Mutating a minibinder against a LytTR family transcriptional regulator

A tyrosine sat on one strand of the target, a LytTR family transcriptional regulator from Dyadobacter luteus, in a site that also held other aromatic, aliphatic and charged side chains. The binder was an 89-residue miniprotein. Every structure and binding effect described here was computed, and none was measured in a laboratory.

Target sequence: MGRTIFLSPDMITFMEGEGNYTYIYTTSGKKYLVSKTLKSLAMNLDSDFVRVHKSYLVNTKYVVERIEEERTLKMSCGKEVSISRRKMKEITGILDHADISATA

Starting binder: MEKRREKLYKLYTYYDSYFRVAANADDGDIEEINYYSDIGKLIKSKLYSLGFTDEDLQEAYEYMKKNNIEIPDDKFTEEEIKAIKKIIQ

This is the structural model for those sequences.
């Protein structure tokens, strides 16, 4: 029997997929691992969550810096998350609309 | 089943087992989550070093699901952890 974890979306900074499992990183610094795919979890989250990489789903509320020359987002929890090359143009547009500052 | 596929399925089962134990860790127990999932990652790395591809790993996942292979949710003993670490060195 799998465990049920209730986390408010507002507590989640980003998620990292690993096969059929997903790491969930939170604002408190706690980390969780669930037996659900990143795709499955993404289906139930709102538009604040953006799939920036095959392995990463980020909560745009908690992006604190965009490092465009490295295709990297710095998250409020201190972790850095990669943006896939294919998605860079789309993600840049989304983050510009969300008024998230970029560094050159 | 050929020996290469048997190795794939055996190691994949270990990989999934360690991730399943990590997923059953107490909520927010970062050390326990990392301990078991790091072993799982090493097993996955061993699979790649043996020449298995992402398609091979997907086949192993589907094999486990098709055959209803269930893994106990109990934590691994120290002896079991030593054994798998020796295999994946």

Each mutant was made from the parent, meaning the best binder up to that point. The starting binder had no reliably modelled position on the target.

In predicted binding, F to M at position 19 with I to V at position 33 was a large improvement over the parent. The binder now docked, with M19 in helix 1 against the target's Y21 and L33, and V33 in helix 2 against the target's Y23 and K31. A flexible methionine and a smaller valine may have let both helices settle, though their shares could not be separated. This mutant became the parent.

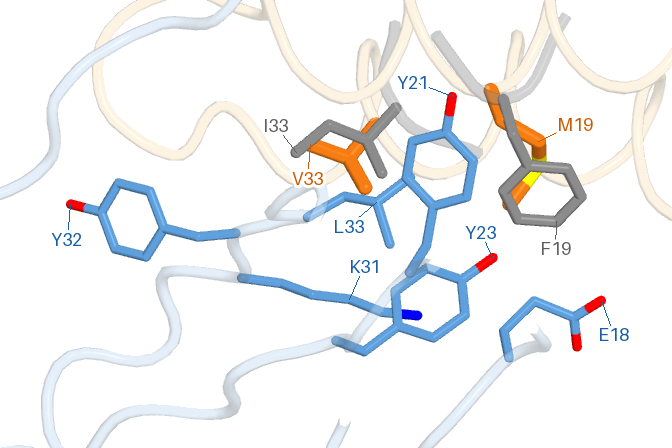
F to M at position 19 and I to V at position 33 near the target's Y21, Y23, K31 and L33, with old side chains gray, new ones orange and target residues blue. The close-ups each come from a single predicted structure, whose polar contacts are dashed; the text follows the consensus of the predictions, so the two can differ.

Together, D to N at position 16, D to P at position 26 and Y to K at position 48 strengthened the modelled association. Binder N16 kept the aspartate's hydrogen bond to the target's Y21, with less packing. Loop position 26 gave up a salt bridge to the target's R3, position 48 stayed out of contact, and binder Q58 gained a hydrogen bond to the target's N20. These contacts did not clearly explain the gain. All three mutations were carried forward.

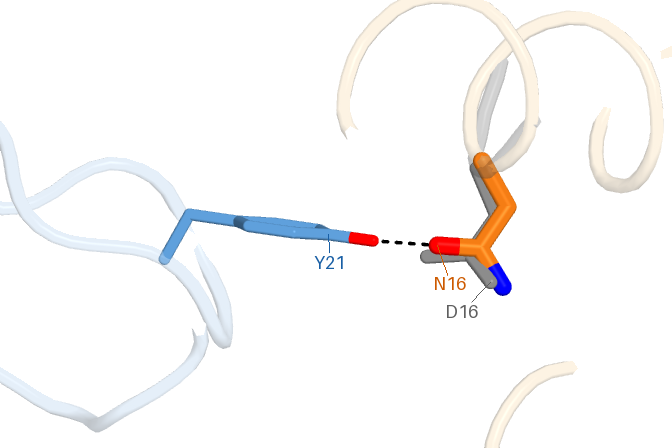
D to N at position 16, with the target's Y21.

When P to A at position 26 and D to E at position 29 were introduced, predicted binding declined. The new loop residues only grazed the target, A26 at R3 and E29 at K30 and K31, although binder D27 gained a backbone hydrogen bond to the target's K30. Losing proline's rigidity may have outweighed such light contacts. The parent was kept.

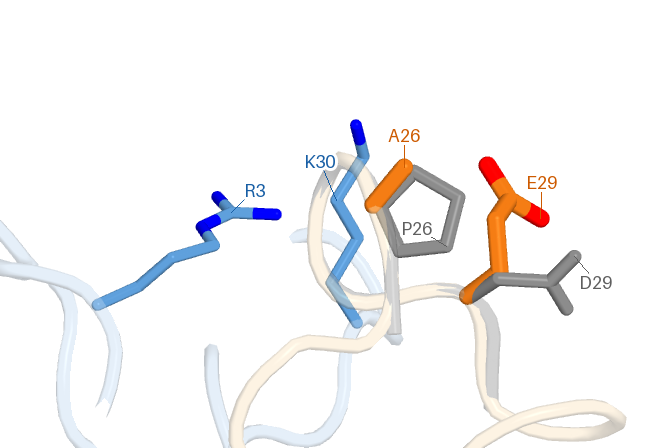
D to E at position 29 and P to A at position 26, with the target's R3 and K30.

Computationally, A to F at position 22 was a large step backward. The alanine in helix 1 had just brushed the target's L33, and with phenylalanine the binder no longer docked reliably. There was probably no room for a ring, and the mutation was dropped.

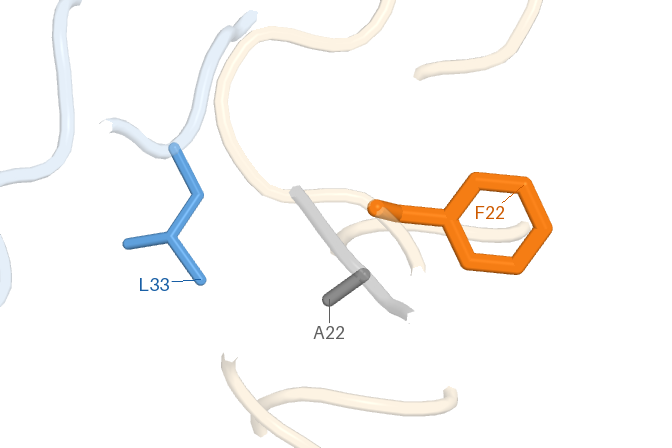
A to F at position 22, overlaid on the parent's pose, with the target's L33.

Combining M to Y at position 19 with G to V at position 28 greatly weakened the predicted association, leaving no dependable complex. Binder M19 had rested on the target's Y21 and L33, and loop residue G28 had formed a backbone-to-backbone hydrogen bond with the target's K31. A rigid ring may have fitted poorly, or valine may have resisted the loop shape that glycine allowed. Neither was kept.

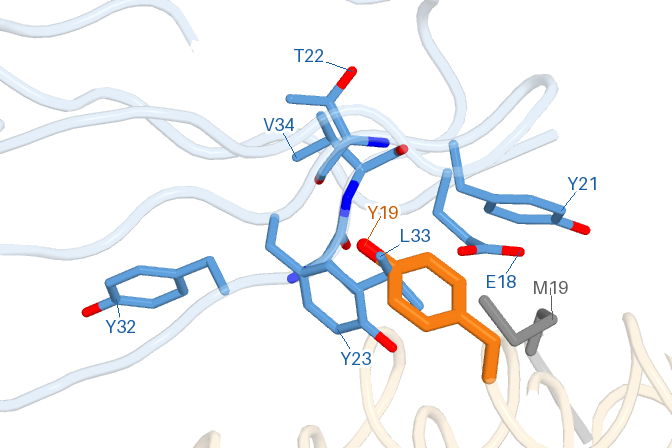
M to Y at position 19, overlaid on the parent's pose, with target residues including Y21, Y23 and L33.

With M to L at position 19 and S to A at position 37, modelled binding fell sharply. Leucine touched the target's E18 and Y21 but missed its L33. Alanine still lay against the target's Y23 but lacked serine's hydroxyl to bond with it. Binder N16 also lost its hydrogen bond to the target's Y21, and binder D27 its salt bridge to the target's K30. Keeping hydrophobic contact was apparently not enough, and the parent stood.

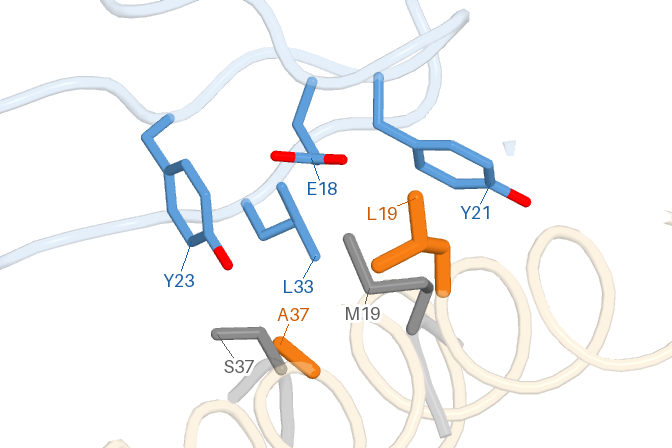
M to L at position 19 and S to A at position 37, with the target's E18, Y21, Y23 and L33.

In the predictions, A to D at position 23 with K to N at position 44 was a major setback. Binder A23 had packed against the target's L33, and binder K44 had formed a salt bridge with the target's E18. The mutant had no credible docking, perhaps because it put a charge beside a leucine, removed an ion pair, or both. It was discarded.

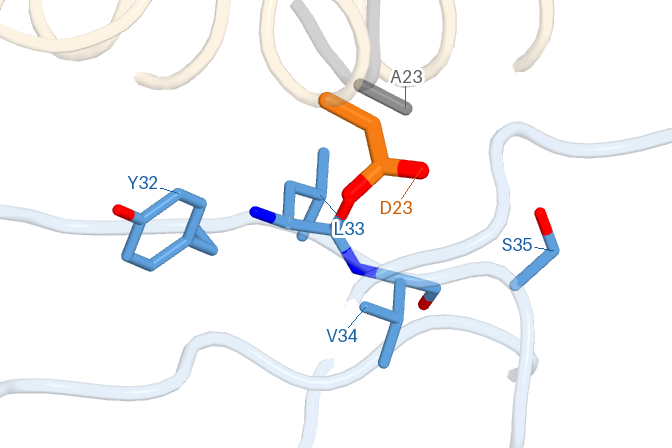
A to D at position 23, overlaid on the parent's pose, with the target's Y32, L33, V34 and S35.

Pairing A to P at position 23 with I to L at position 30 greatly weakened the computed association, and the binder's placement became uncertain. Proline may have distorted helix 1 where it met the target's L33, while leucine may not have matched isoleucine's fit against the target's K31. The parent was retained.

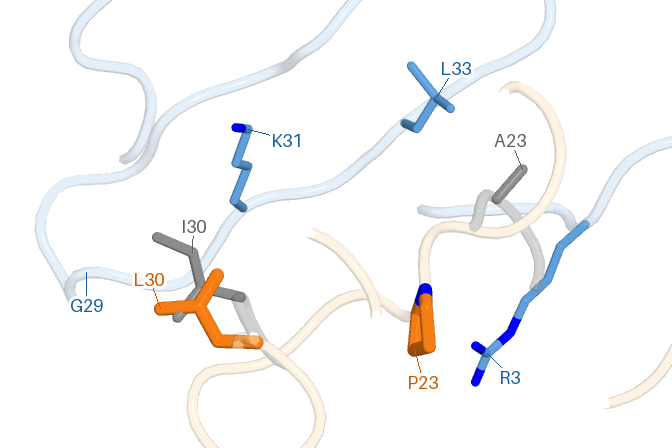
A to P at position 23 and I to L at position 30, overlaid on the parent's pose, with the target's R3, G29, K31 and L33.

When D to P at position 27, I to Y at position 30 and K to Q at position 44 were introduced, predicted binding dropped steeply and no reliable complex remained. The mutant removed the charges that had paired with the target's K30 and E18, and put a bulky ring where isoleucine had met the target's K31. Any of these could have contributed, and none was kept.

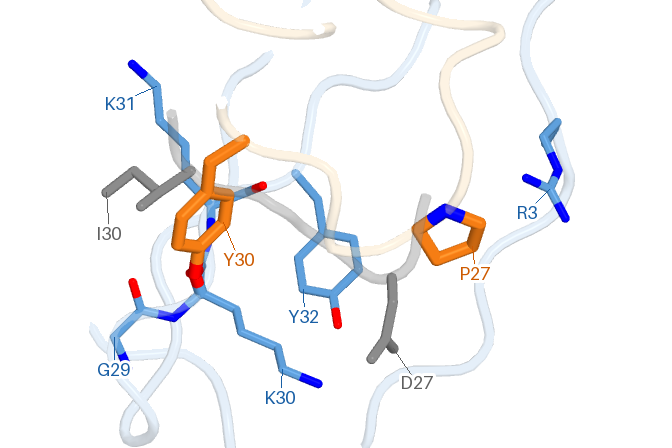
I to Y at position 30 and D to P at position 27, with target residues including K30, K31 and Y32.

For modelled binding, S to V at position 37 with K to R at position 41 was a long step backward, with no trustworthy docking. In helix 2, S37 had hydrogen-bonded to the target's Y23 and K41 had lain against the target's E18. Arginine preserved the charge but was bulkier, and valine, like alanine before it, offered no hydroxyl. The parent stayed.

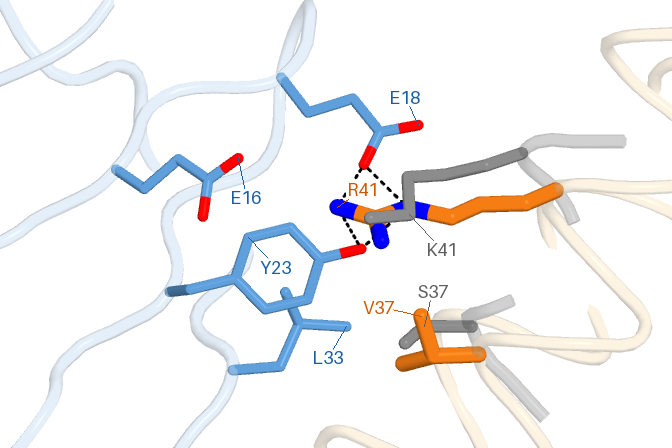
K to R at position 41 and S to V at position 37, with the target's E16, E18, Y23 and L33.

Relative to the parent, A to T at position 23 strengthened the predicted association. Alanine had reached only the target's L33, whereas threonine also reached its Y21 and V34. Binder Y15 gained packing on the target's Y21, while binder Q58 lost its hydrogen bond to the target's N20. Threonine probably filled spare room without aspartate's charge or proline's backbone strain. This mutant became the parent.

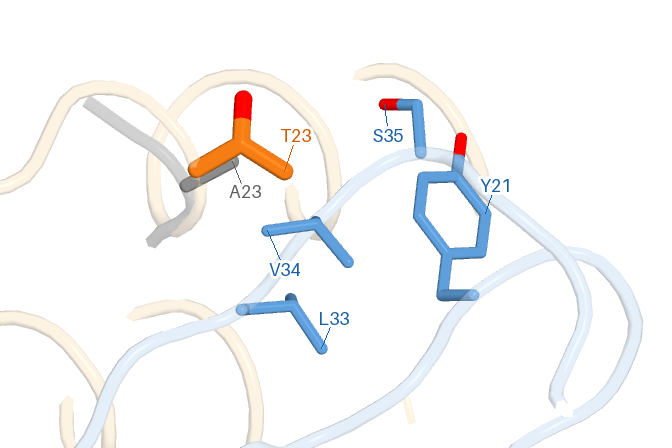
A to T at position 23, with the target's Y21, L33, V34 and S35.

With V to D at position 33 and K to M at position 41, computed binding declined severely and the docking became unreliable. Binder V33 had packed against the target's Y23 and K31, where a carboxylate would likely be costly to bury. Methionine also removed a positive charge beside the target's E18. Both mutations were dropped.

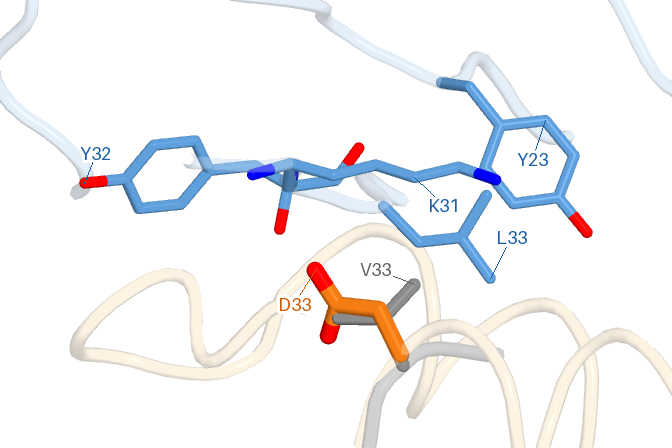
V to D at position 33, overlaid on the parent's pose, with the target's Y23, K31, Y32 and L33.

In predicted binding, K to E at position 7 with Y to F at position 12 improved on the parent. Both lay in helix 1. Position 7 had no lasting target contact before or after, and position 12 lost a faint touch on the target's N20, so the contacts did not explain the gain. Both mutations were carried forward.

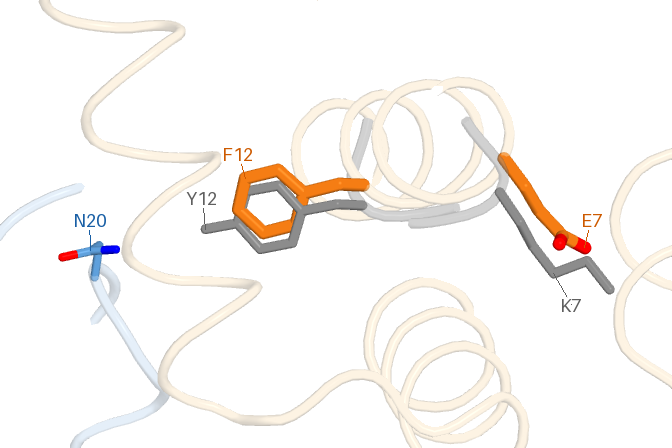
Y to F at position 12 and K to E at position 7, with the target's N20.

E to S at position 2 left the modelled association essentially unaltered. Neither side chain, at the start of helix 1, made steady contact with the target, and the parent was kept.

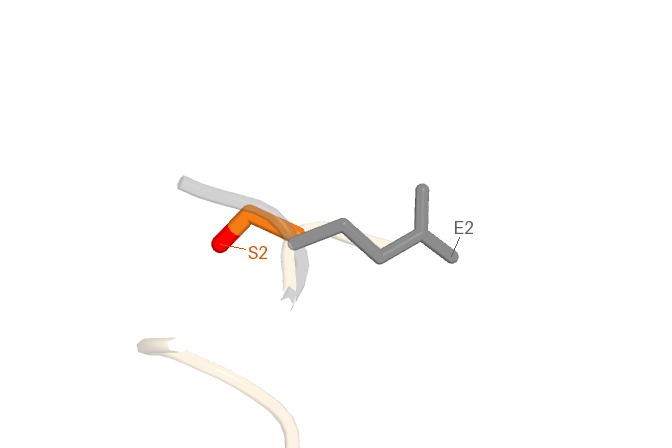
E to S at position 2, with no target residue near enough to draw.

When M to G at position 19, I to R at position 30 and K to V at position 41 were introduced, predicted binding fell sharply and no convincing complex formed. Glycine left no side chain for the target's Y21 and L33, arginine put a like charge beside its K31, and valine removed the lysine beside its E18. The causes could not be separated, and the mutant was discarded.

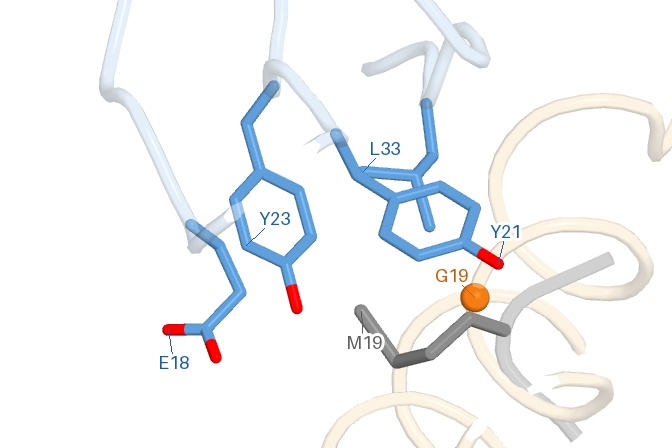
M to G at position 19, overlaid on the parent's pose, with the target's E18, Y21, Y23 and L33.

On its own, D to P at position 27 was a step backward in computed binding. Aspartate had lightly touched the target's K30 and Y32, and proline touched only Y32. Binder I30 gained packing on the target's K30, but binder G28 lost its backbone hydrogen bond to the target's K31, suggesting that proline had reshaped the loop. The parent was retained.

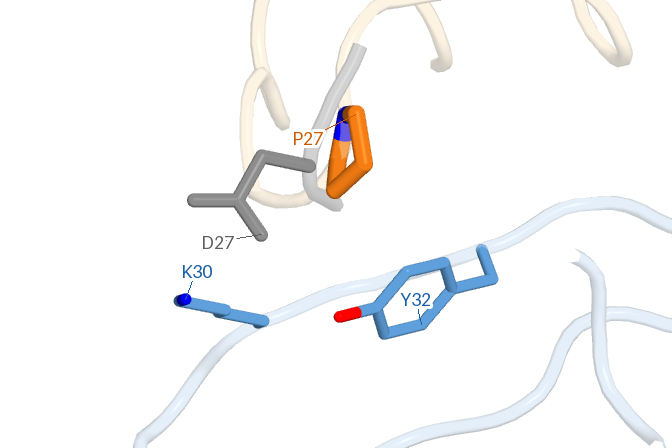
D to P at position 27, with the target's K30 and Y32.

The best design overall had a confidently modelled interface and was predicted to bind far better than the starting binder. It carried E7, F12, N16, M19, T23, P26, V33 and K48.

Final binder: MEKRREELYKLFTYYNSYMRVATNAPDGDIEEVNYYSDIGKLIKSKLKSLGFTDEDLQEAYEYMKKNNIEIPDDKFTEEEIKAIKKIIQ

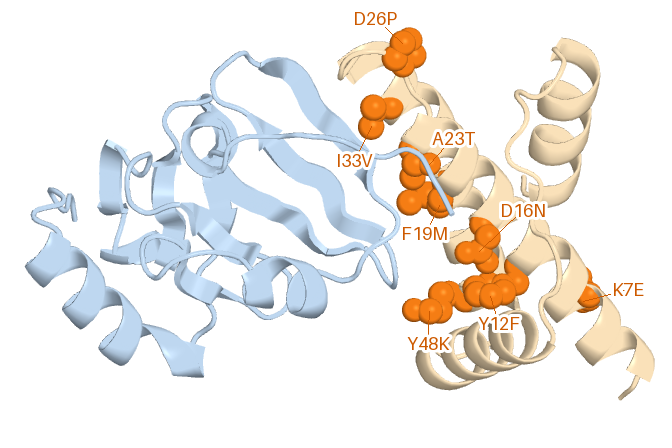
The final complex, with the target pale blue, the binder pale orange and side chains that differ from the start as orange spheres.

The predictions favored a binder that gathered helix 1 around the target's Y21, using Y15, N16, M19, R20 and T23. Flexible, hydrophobic M19 and compact, uncharged T23 also covered the target's L33. In helix 2, they favored aliphatic I30 and V33 and hydrogen-bonding N34 at the target's K31, with V33 and the small hydroxyl side chain of S37 at its Y23. The target's E18 was met by binder lysines 41 and 44 and a hydrogen bond from Y15, and its N20 by binder Q58 and Y61 in helix 3.

The clearest things to avoid, each tested alone, were a bulky ring at binder position 22 and proline at 27, beside the backbone bond from G28. More tentatively, because they came in combination, the predictions disfavored replacing M19 or G28, adding charge at 23, 30 or 33, placing proline at 23, and losing the hydroxyl at 37 or the lysines facing the target's E18.